# Nanobody variants against peptide deformylase

The target is bacterial peptide deformylase: MKYKIRYIGDPVLRKVAEPITEFDDKLKNFAEDLIDVMHVEDGIGLAAPQIGISRQIIAVDASELVENEFPRVFVNPQILEASGEWVVEEGCLSIPGVREEVTRPETILLKFQDVVGESFTQEFSGWLSRILQHEIDHLNGILFVDRISPIRRNLLIAQKAIPEKY

The starting nanobody, numbered sequentially along its chain, is: QVQLQESGGGLVQPGGSLRLSCAASGFTFSSSYMSWVRQAPGEGREWVSSINKDGSSTYYADSVKGRFTIARDNVKNTLYLLMDSLKSDDTAVYYCARLYVFPRKKYSWGQGTQVTVSS

The predicted pose of the binder on its target:
């Protein structure tokens, strides 16, 4: 595997990822590589910054949770609207050994592109919505521990489960 | 070893009700996010409902909202699904599931219980 997972504390995880403007064979090959890394790690999703590439592309595999889903990528994703509330226990490949309940909207309206640059606007709910929101945060330099209470985060720091500065 | 045993399925008329139960052992049930998932013949699995550790938050697929109720008894280590206003589309094998969705997919499933809604 020519890519490796980047962990909390690595500056790449705090950058705002660059939009993709060229929809060529290099992008297609990278999208396949991103999905491959996600599968090797047995992950439900993976964002390009998590493998050191600060670009706006994420991979998701909701096929075991959502009917008719398959492993695929979302390019330049942008949440346009969000509604509802859902509390889910999250973890992250970039933050080993940490699991915390996170509140996020249940439903999102998402604008995104595929690897050939075709644009879509679609509503997502439930598990797929949750996975997308987690991965899109990575594109904005946001980690799930940013979304938990300060008390819980300070406890994780005191336990050395996450670094004090990240 | 995680064990999940569903019961309470059966044959019911449209508009009828059933209560599914899932006996859990081999893990700390009261600390686990729990779900019901169903699979109709020839189809993939469809998430139905989830409940957090203490039961304070419950969530439902749109197809069952207002008709199904998920509940848990952390003393008896039992998960429930109360199904009302059943439709033929609800015919499926229903699985009790312990889902660890993030970051790595780790799912434990029961044997399932058949629900058949005759039309």

None of these binders has been made or tested, so every structure and outcome is a computed prediction.

## 1. Tyr33 to Glu, Tyr100 to Trp

After these mutations, how does the binder compare with the starting design? It is predicted to bind better and becomes the template, the best design so far, on which further variants are built.

In CDR1, Tyr33 hydrogen-bonds to target Trp86 and rests against Trp127, whereas Glu33 only grazes the target. In CDR3, Tyr100 lies against target Arg99, while Trp100 finds no steady partner. These contacts do not explain the gain.

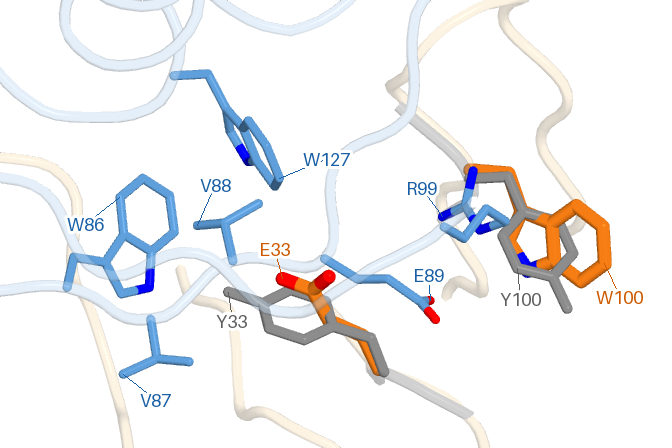
Tyr33 to Glu and Tyr100 to Trp, with old side chains gray, new ones orange, and target residues, including Trp86, Arg99 and Trp127, blue. Dashes in these pictures mark polar contacts in a single prediction; only those that persist from model to model count as bonds in the text.

## 2. Phe102 to Tyr, Tyr107 to Arg

Does this pair gain affinity? No, predicted affinity falls sharply.

Phe102, in CDR3, nestles among target residues including Ile44, Ile131 and His134, and the binder's Tyr107 leans on target Glu64. The variant cannot be placed reliably, and this pairing cannot separate the two effects.

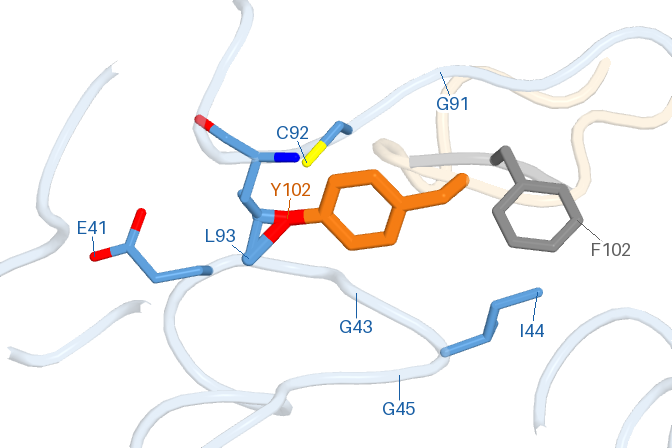
Phe102 to Tyr, with target Ile44, Gly91 and Cys92.

## 3. Glu33 to Tyr, Trp100 to Glu

Suppose we make both mutations: what happens to binding? In the prediction it stays about level, so the template stands.

Tyr33 regains its contacts with target Trp86 and Trp127, and Glu100 brushes target Arg99, but the binder's Arg104 stops packing against target Glu41. Evidently Glu33 and Trp100 are not the only workable combination.

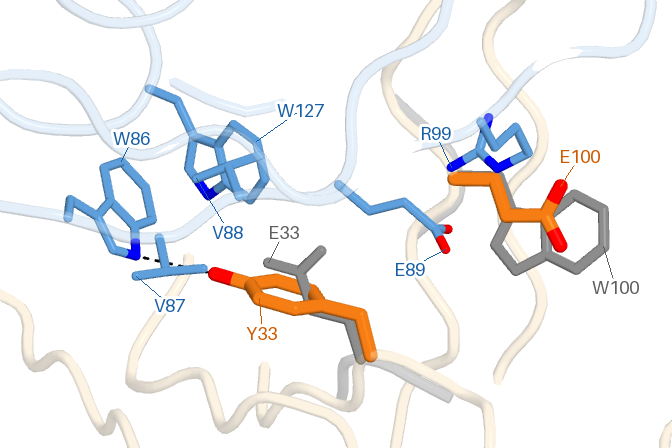
Glu33 to Tyr and Trp100 to Glu, with target Trp86, Arg99 and Trp127.

## 4. Ser57 to Trp

Does this variant outperform the template? No, they are predicted to perform alike, and Ser57 stays.

This CDR2 serine touches target Val87 and hydrogen-bonds to its backbone. Tryptophan keeps only the touch, and the binder's Pro103 loses its backbone bond to target Ile44. The extra bulk seems to buy nothing.

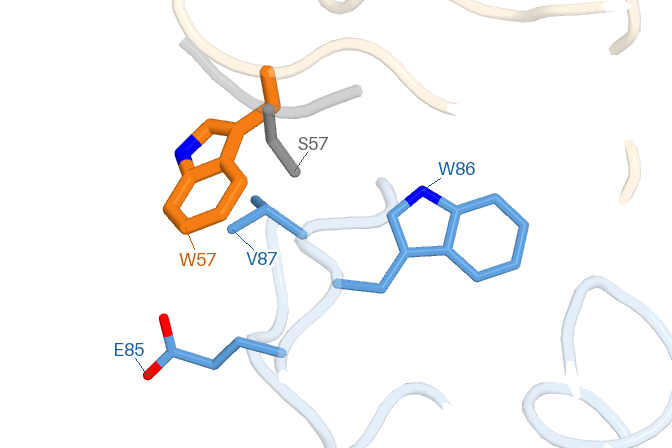
Ser57 to Trp, with target Glu85, Trp86 and Val87.

## 5. Phe102 to Glu

Would you class this mutation as affinity-enhancing, affinity-reducing or neutral? It is predicted to be strongly affinity-reducing.

Phe102 sets its ring against target Ile44, Ile131 and His134, while its backbone hydrogen-bonds to target Arg99. With glutamate, no convincing complex emerges. A charge is probably a poor substitute for a ring among those isoleucines, especially beside the target's acidic Glu90.

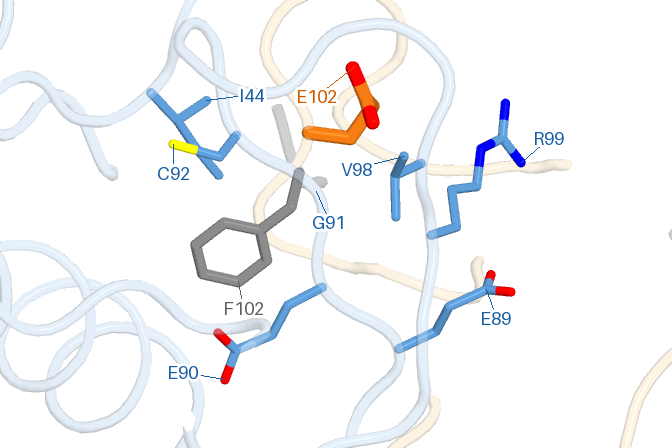
Phe102 to Glu, with target Ile44, Glu90 and Arg99.

## 6. Glu33 to Phe, Val101 to Ile

If we need a binder at least as good as the template, does this one clear the bar? No, it is predicted to fall far short.

Phe33 settles against target Val88 and Trp127, which glutamate only skims. In CDR3, Ile101 keeps valine's target partners, Ile44, Leu65 and Trp127. The binder's Lys105 loses its salt bridge to target Glu64, but the contacts hardly explain so large a drop.

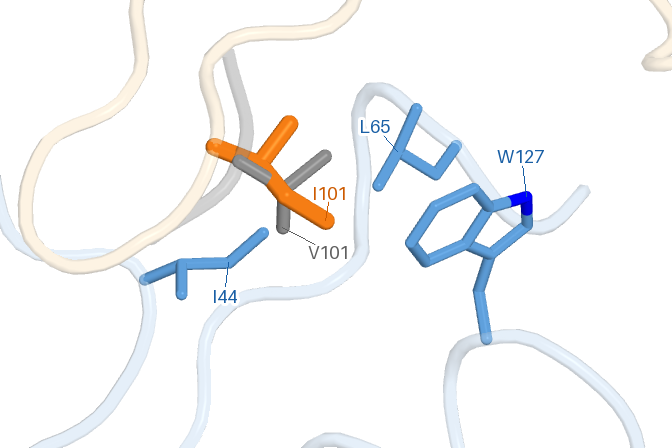
Val101 to Ile, with target Ile44, Leu65 and Trp127.

## 7. Arg104 to Tyr, Tyr107 to Phe

With these CDR3 mutations, how does the binder compare with the template? It is predicted to bind far worse.

Arg104 holds target Glu41 through a salt bridge and a hydrogen bond to its backbone. Tyrosine cannot supply that charge, and Phe107 lacks the hydroxyl of the residue that met target Glu64. With no trustworthy pose, either loss could matter.

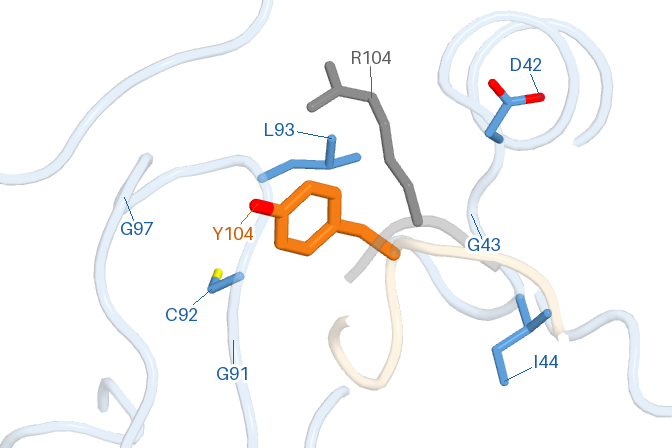
Arg104 to Tyr, with target Asp42, Gly43 and Leu93.

## 8. Phe102 to His

Is this a gain-of-affinity mutation? No, it greatly reduces predicted affinity.

Histidine keeps an aromatic ring, yet the variant finds no dependable binding position. The site around target Ile44 and Ile131 seems to prefer phenylalanine's larger, less polar ring.

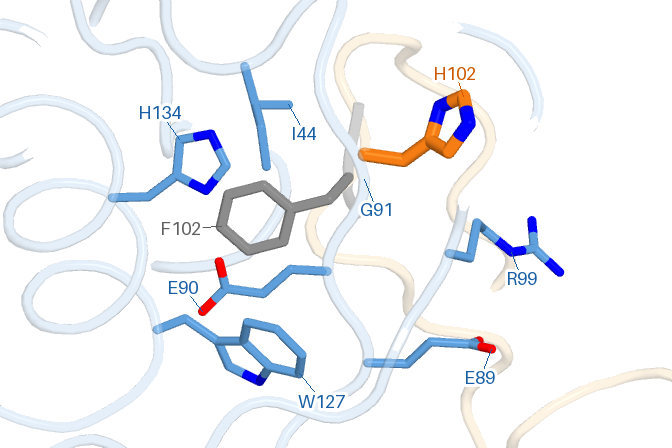
Phe102 to His, with target Ile44, Glu90 and His134.

## 9. Val101 to Ile, Lys105 to Pro

What happens to binding if we introduce these two? Predicted binding decreases steeply.

Lys105, in CDR3, forms salt bridges with target Asp61 and Glu64 and a backbone hydrogen bond with target Asp42. Proline has neither the charge nor a backbone NH, and rests on target Ile44 and Leu65. Ile101 additionally reaches target Ile131, but the binder shifts, and its framework Trp47 leaves target Trp86 and Trp127. Both variants with Ile101 fare badly, though neither isolates it.

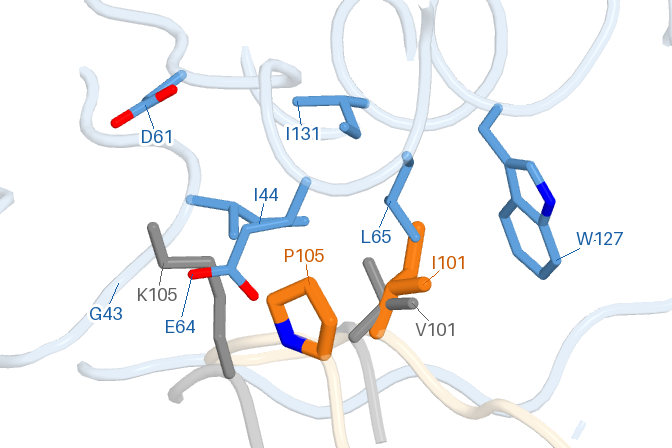
Lys105 to Pro and Val101 to Ile, with target Ile44, Asp61, Glu64 and Leu65.

## 10. Arg104 to Leu

Does this variant bind better than the template? No, it is predicted to underperform badly.

Leucine could in principle pack against target Leu93, as arginine does, but its side chain offers target Glu41 no charge or hydrogen bond. No reliable complex appears, suggesting that those polar interactions matter.

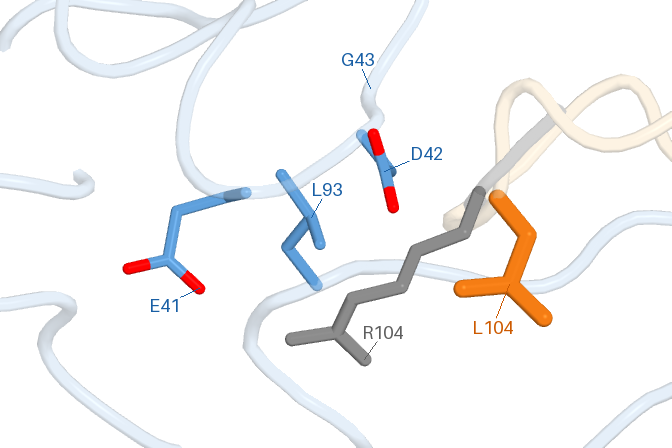
Arg104 to Leu, with target Glu41, Asp42 and Leu93.

## 11. Tyr107 to Arg

Is this mutation on its own enhancing, reducing or neutral? It strongly reduces computed affinity.

Tyr107 lies against target Glu64, so a positive charge might look attractive, yet the binder no longer docks convincingly. The ring may provide packing or support the loop. This mutation could by itself account for variant 2, leaving the effect of Tyr102 unresolved.

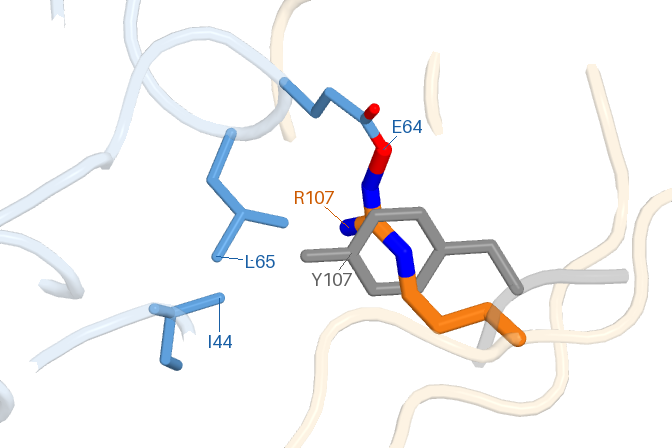
Tyr107 to Arg, with target Ile44, Glu64 and Leu65.

## 12. Glu33 to Pro, Ser50 to Arg

Does this variant at least match the template? No, its predicted binding falls far below.

Glu33 and CDR2's Ser50 both sit lightly against target Trp127, and the variant's placement is uncertain. Proline might distort the backbone, or arginine might crowd the interface.

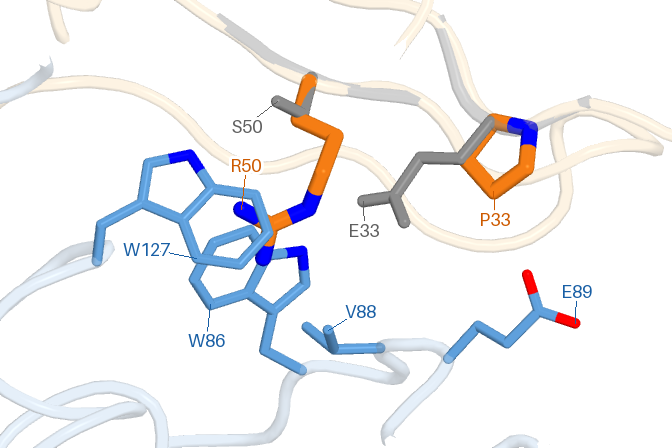
Glu33 to Pro and Ser50 to Arg, laid onto the template's pose, with target Trp86 and Trp127.

## 13. Tyr59 to Phe, Arg104 to Lys

How does the binder compare after these mutations? It is predicted to bind worse.

In CDR2, Phe59 keeps tyrosine's packing but loses the hydrogen bond to the backbone of target Gly126. Lys104 still lies along target Glu41, Asp42 and Leu93, without arginine's salt bridge or hydrogen bond. Positive charge alone may not suffice, although either mutation could cause the decline.

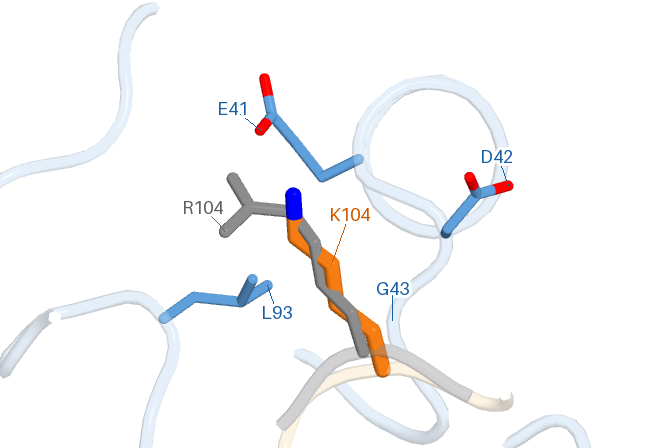
Arg104 to Lys, with target Glu41, Asp42 and Leu93.

## 14. Asn52 to Lys, Arg104 to Asn

Do these mutations raise affinity? No, they lower predicted affinity severely.

Asn52, in CDR2, only brushes target Val87 and Glu101, while Arg104 grips target Glu41. No credible pose results. Losing that grip would fit the other Arg104 variants, but Lys52 may contribute.

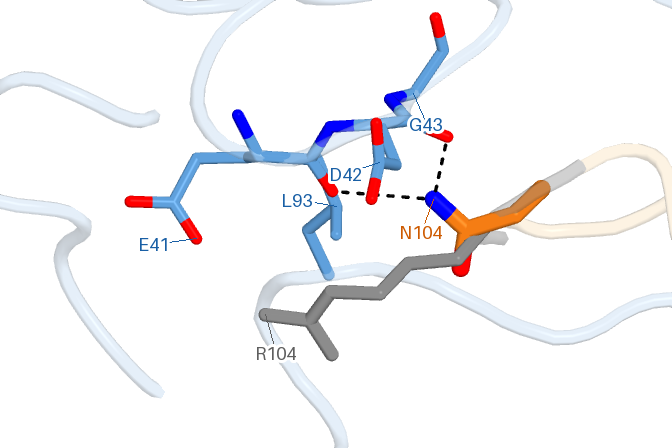
Arg104 to Asn, with target Glu41, Asp42 and Leu93.

## 15. Glu33 to Ile, Pro103 to Asn

If we make this pair, where does binding go? In the prediction, it drops a long way.

Glu33 makes only glancing contact, but CDR3's Pro103 fits against target Gly91, Cys92 and Leu93 and shares a backbone hydrogen bond with target Ile44. Its rigidity may shape the loop, though two mutations and no settled pose leave the cause open.

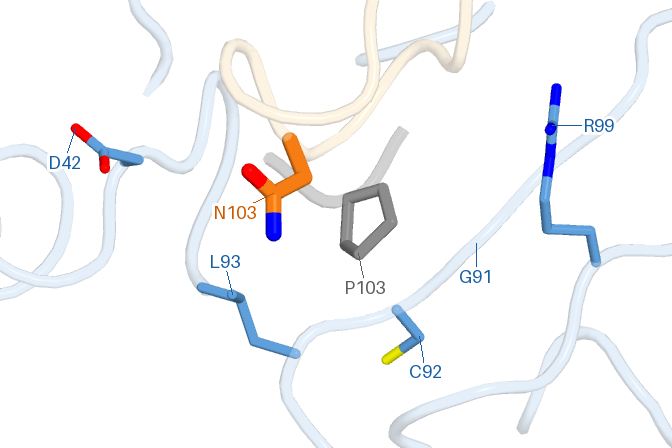
Pro103 to Asn, with target Gly91, Cys92 and Leu93.

## 16. Lys105 to Tyr

Does this variant outperform the template? Yes, it is predicted to bind far better, and it becomes the new template.

Lysine's salt bridges to target Asp61 and Glu64 and its backbone bond to target Asp42 give way to tyrosine packing against target Glu64 and Leu65. The binder's Asn52 also gains contact with target Val87, and its Lys53 a backbone hydrogen bond to target Glu101. Salt bridges must repay the cost of shedding water, so a ring covering this partly nonpolar patch may be worth more.

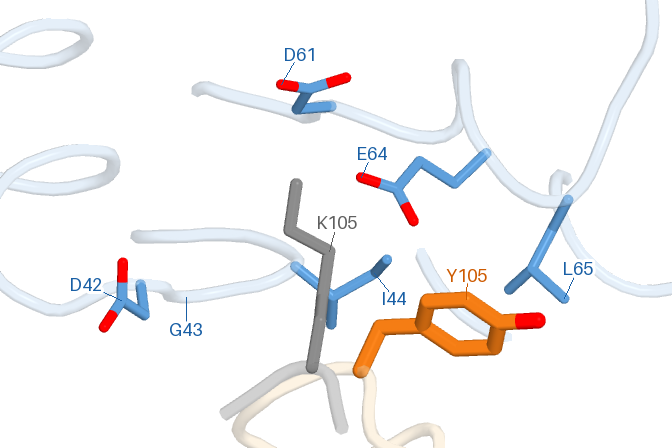
Lys105 to Tyr, with target Asp61, Glu64 and Leu65.

## 17. Tyr59 to Trp, Trp100 to Asn

Against the new template, is this pair enhancing, reducing or neutral? It is predicted to reduce affinity greatly.

Tyr59 touches target Trp86 and Glu106 and hydrogen-bonds to target Gly126, whereas Trp59 holds no steady contact. Trp100 meets target Arg99 in this template, and so does Asn100. The binder's Trp47 also loses target Trp127. The contacts point toward position 59, without isolating it.

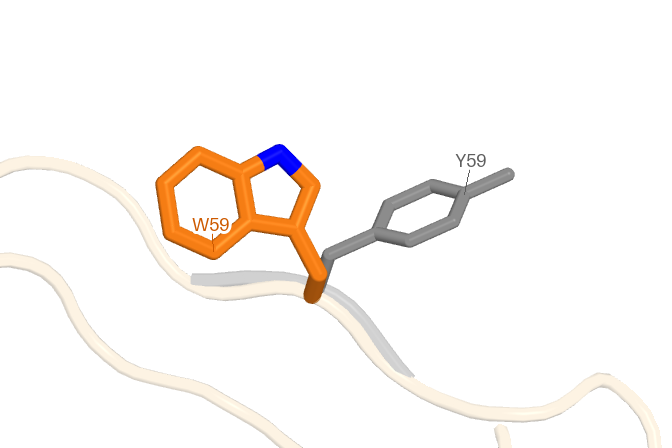
Tyr59 to Trp, with the old binder laid onto the new pose and no target residue close enough to draw.

## What the target wants

The best design carries Tyr33 to Glu, Tyr100 to Trp and Lys105 to Tyr, and is predicted to bind far better than the start: QVQLQESGGGLVQPGGSLRLSCAASGFTFSSSEMSWVRQAPGEGREWVSSINKDGSSTYYADSVKGRFTIARDNVKNTLYLLMDSLKSDDTAVYYCARLWVFPRYKYSWGQGTQVTVSS

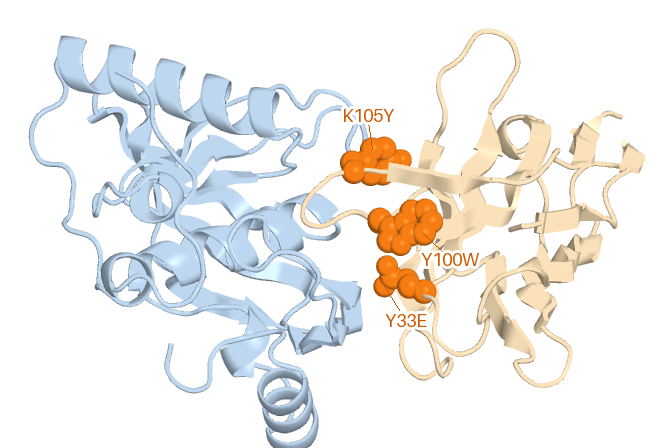
The final complex, with the target pale blue, the binder pale orange and side chains that differ from the start as orange spheres.

The predictions favor an interface carried by the binder's CDR3: a nonpolar phenylalanine at 102, arginine at 104 to engage target Glu41, and tyrosine at 105 against target Glu64 and Leu65. They also support keeping the binder's Val101, Pro103 and hydrogen-bonding Tyr59, though that evidence comes only from paired mutations. Binder positions 33, 57 and 100 allow some variety.

They disfavor glutamate or histidine at 102, giving up Arg104, and arginine in place of Tyr107. A nearby acid on the target is not reason enough to choose a positive side chain: at both 105 and 107, the predictions prefer tyrosine.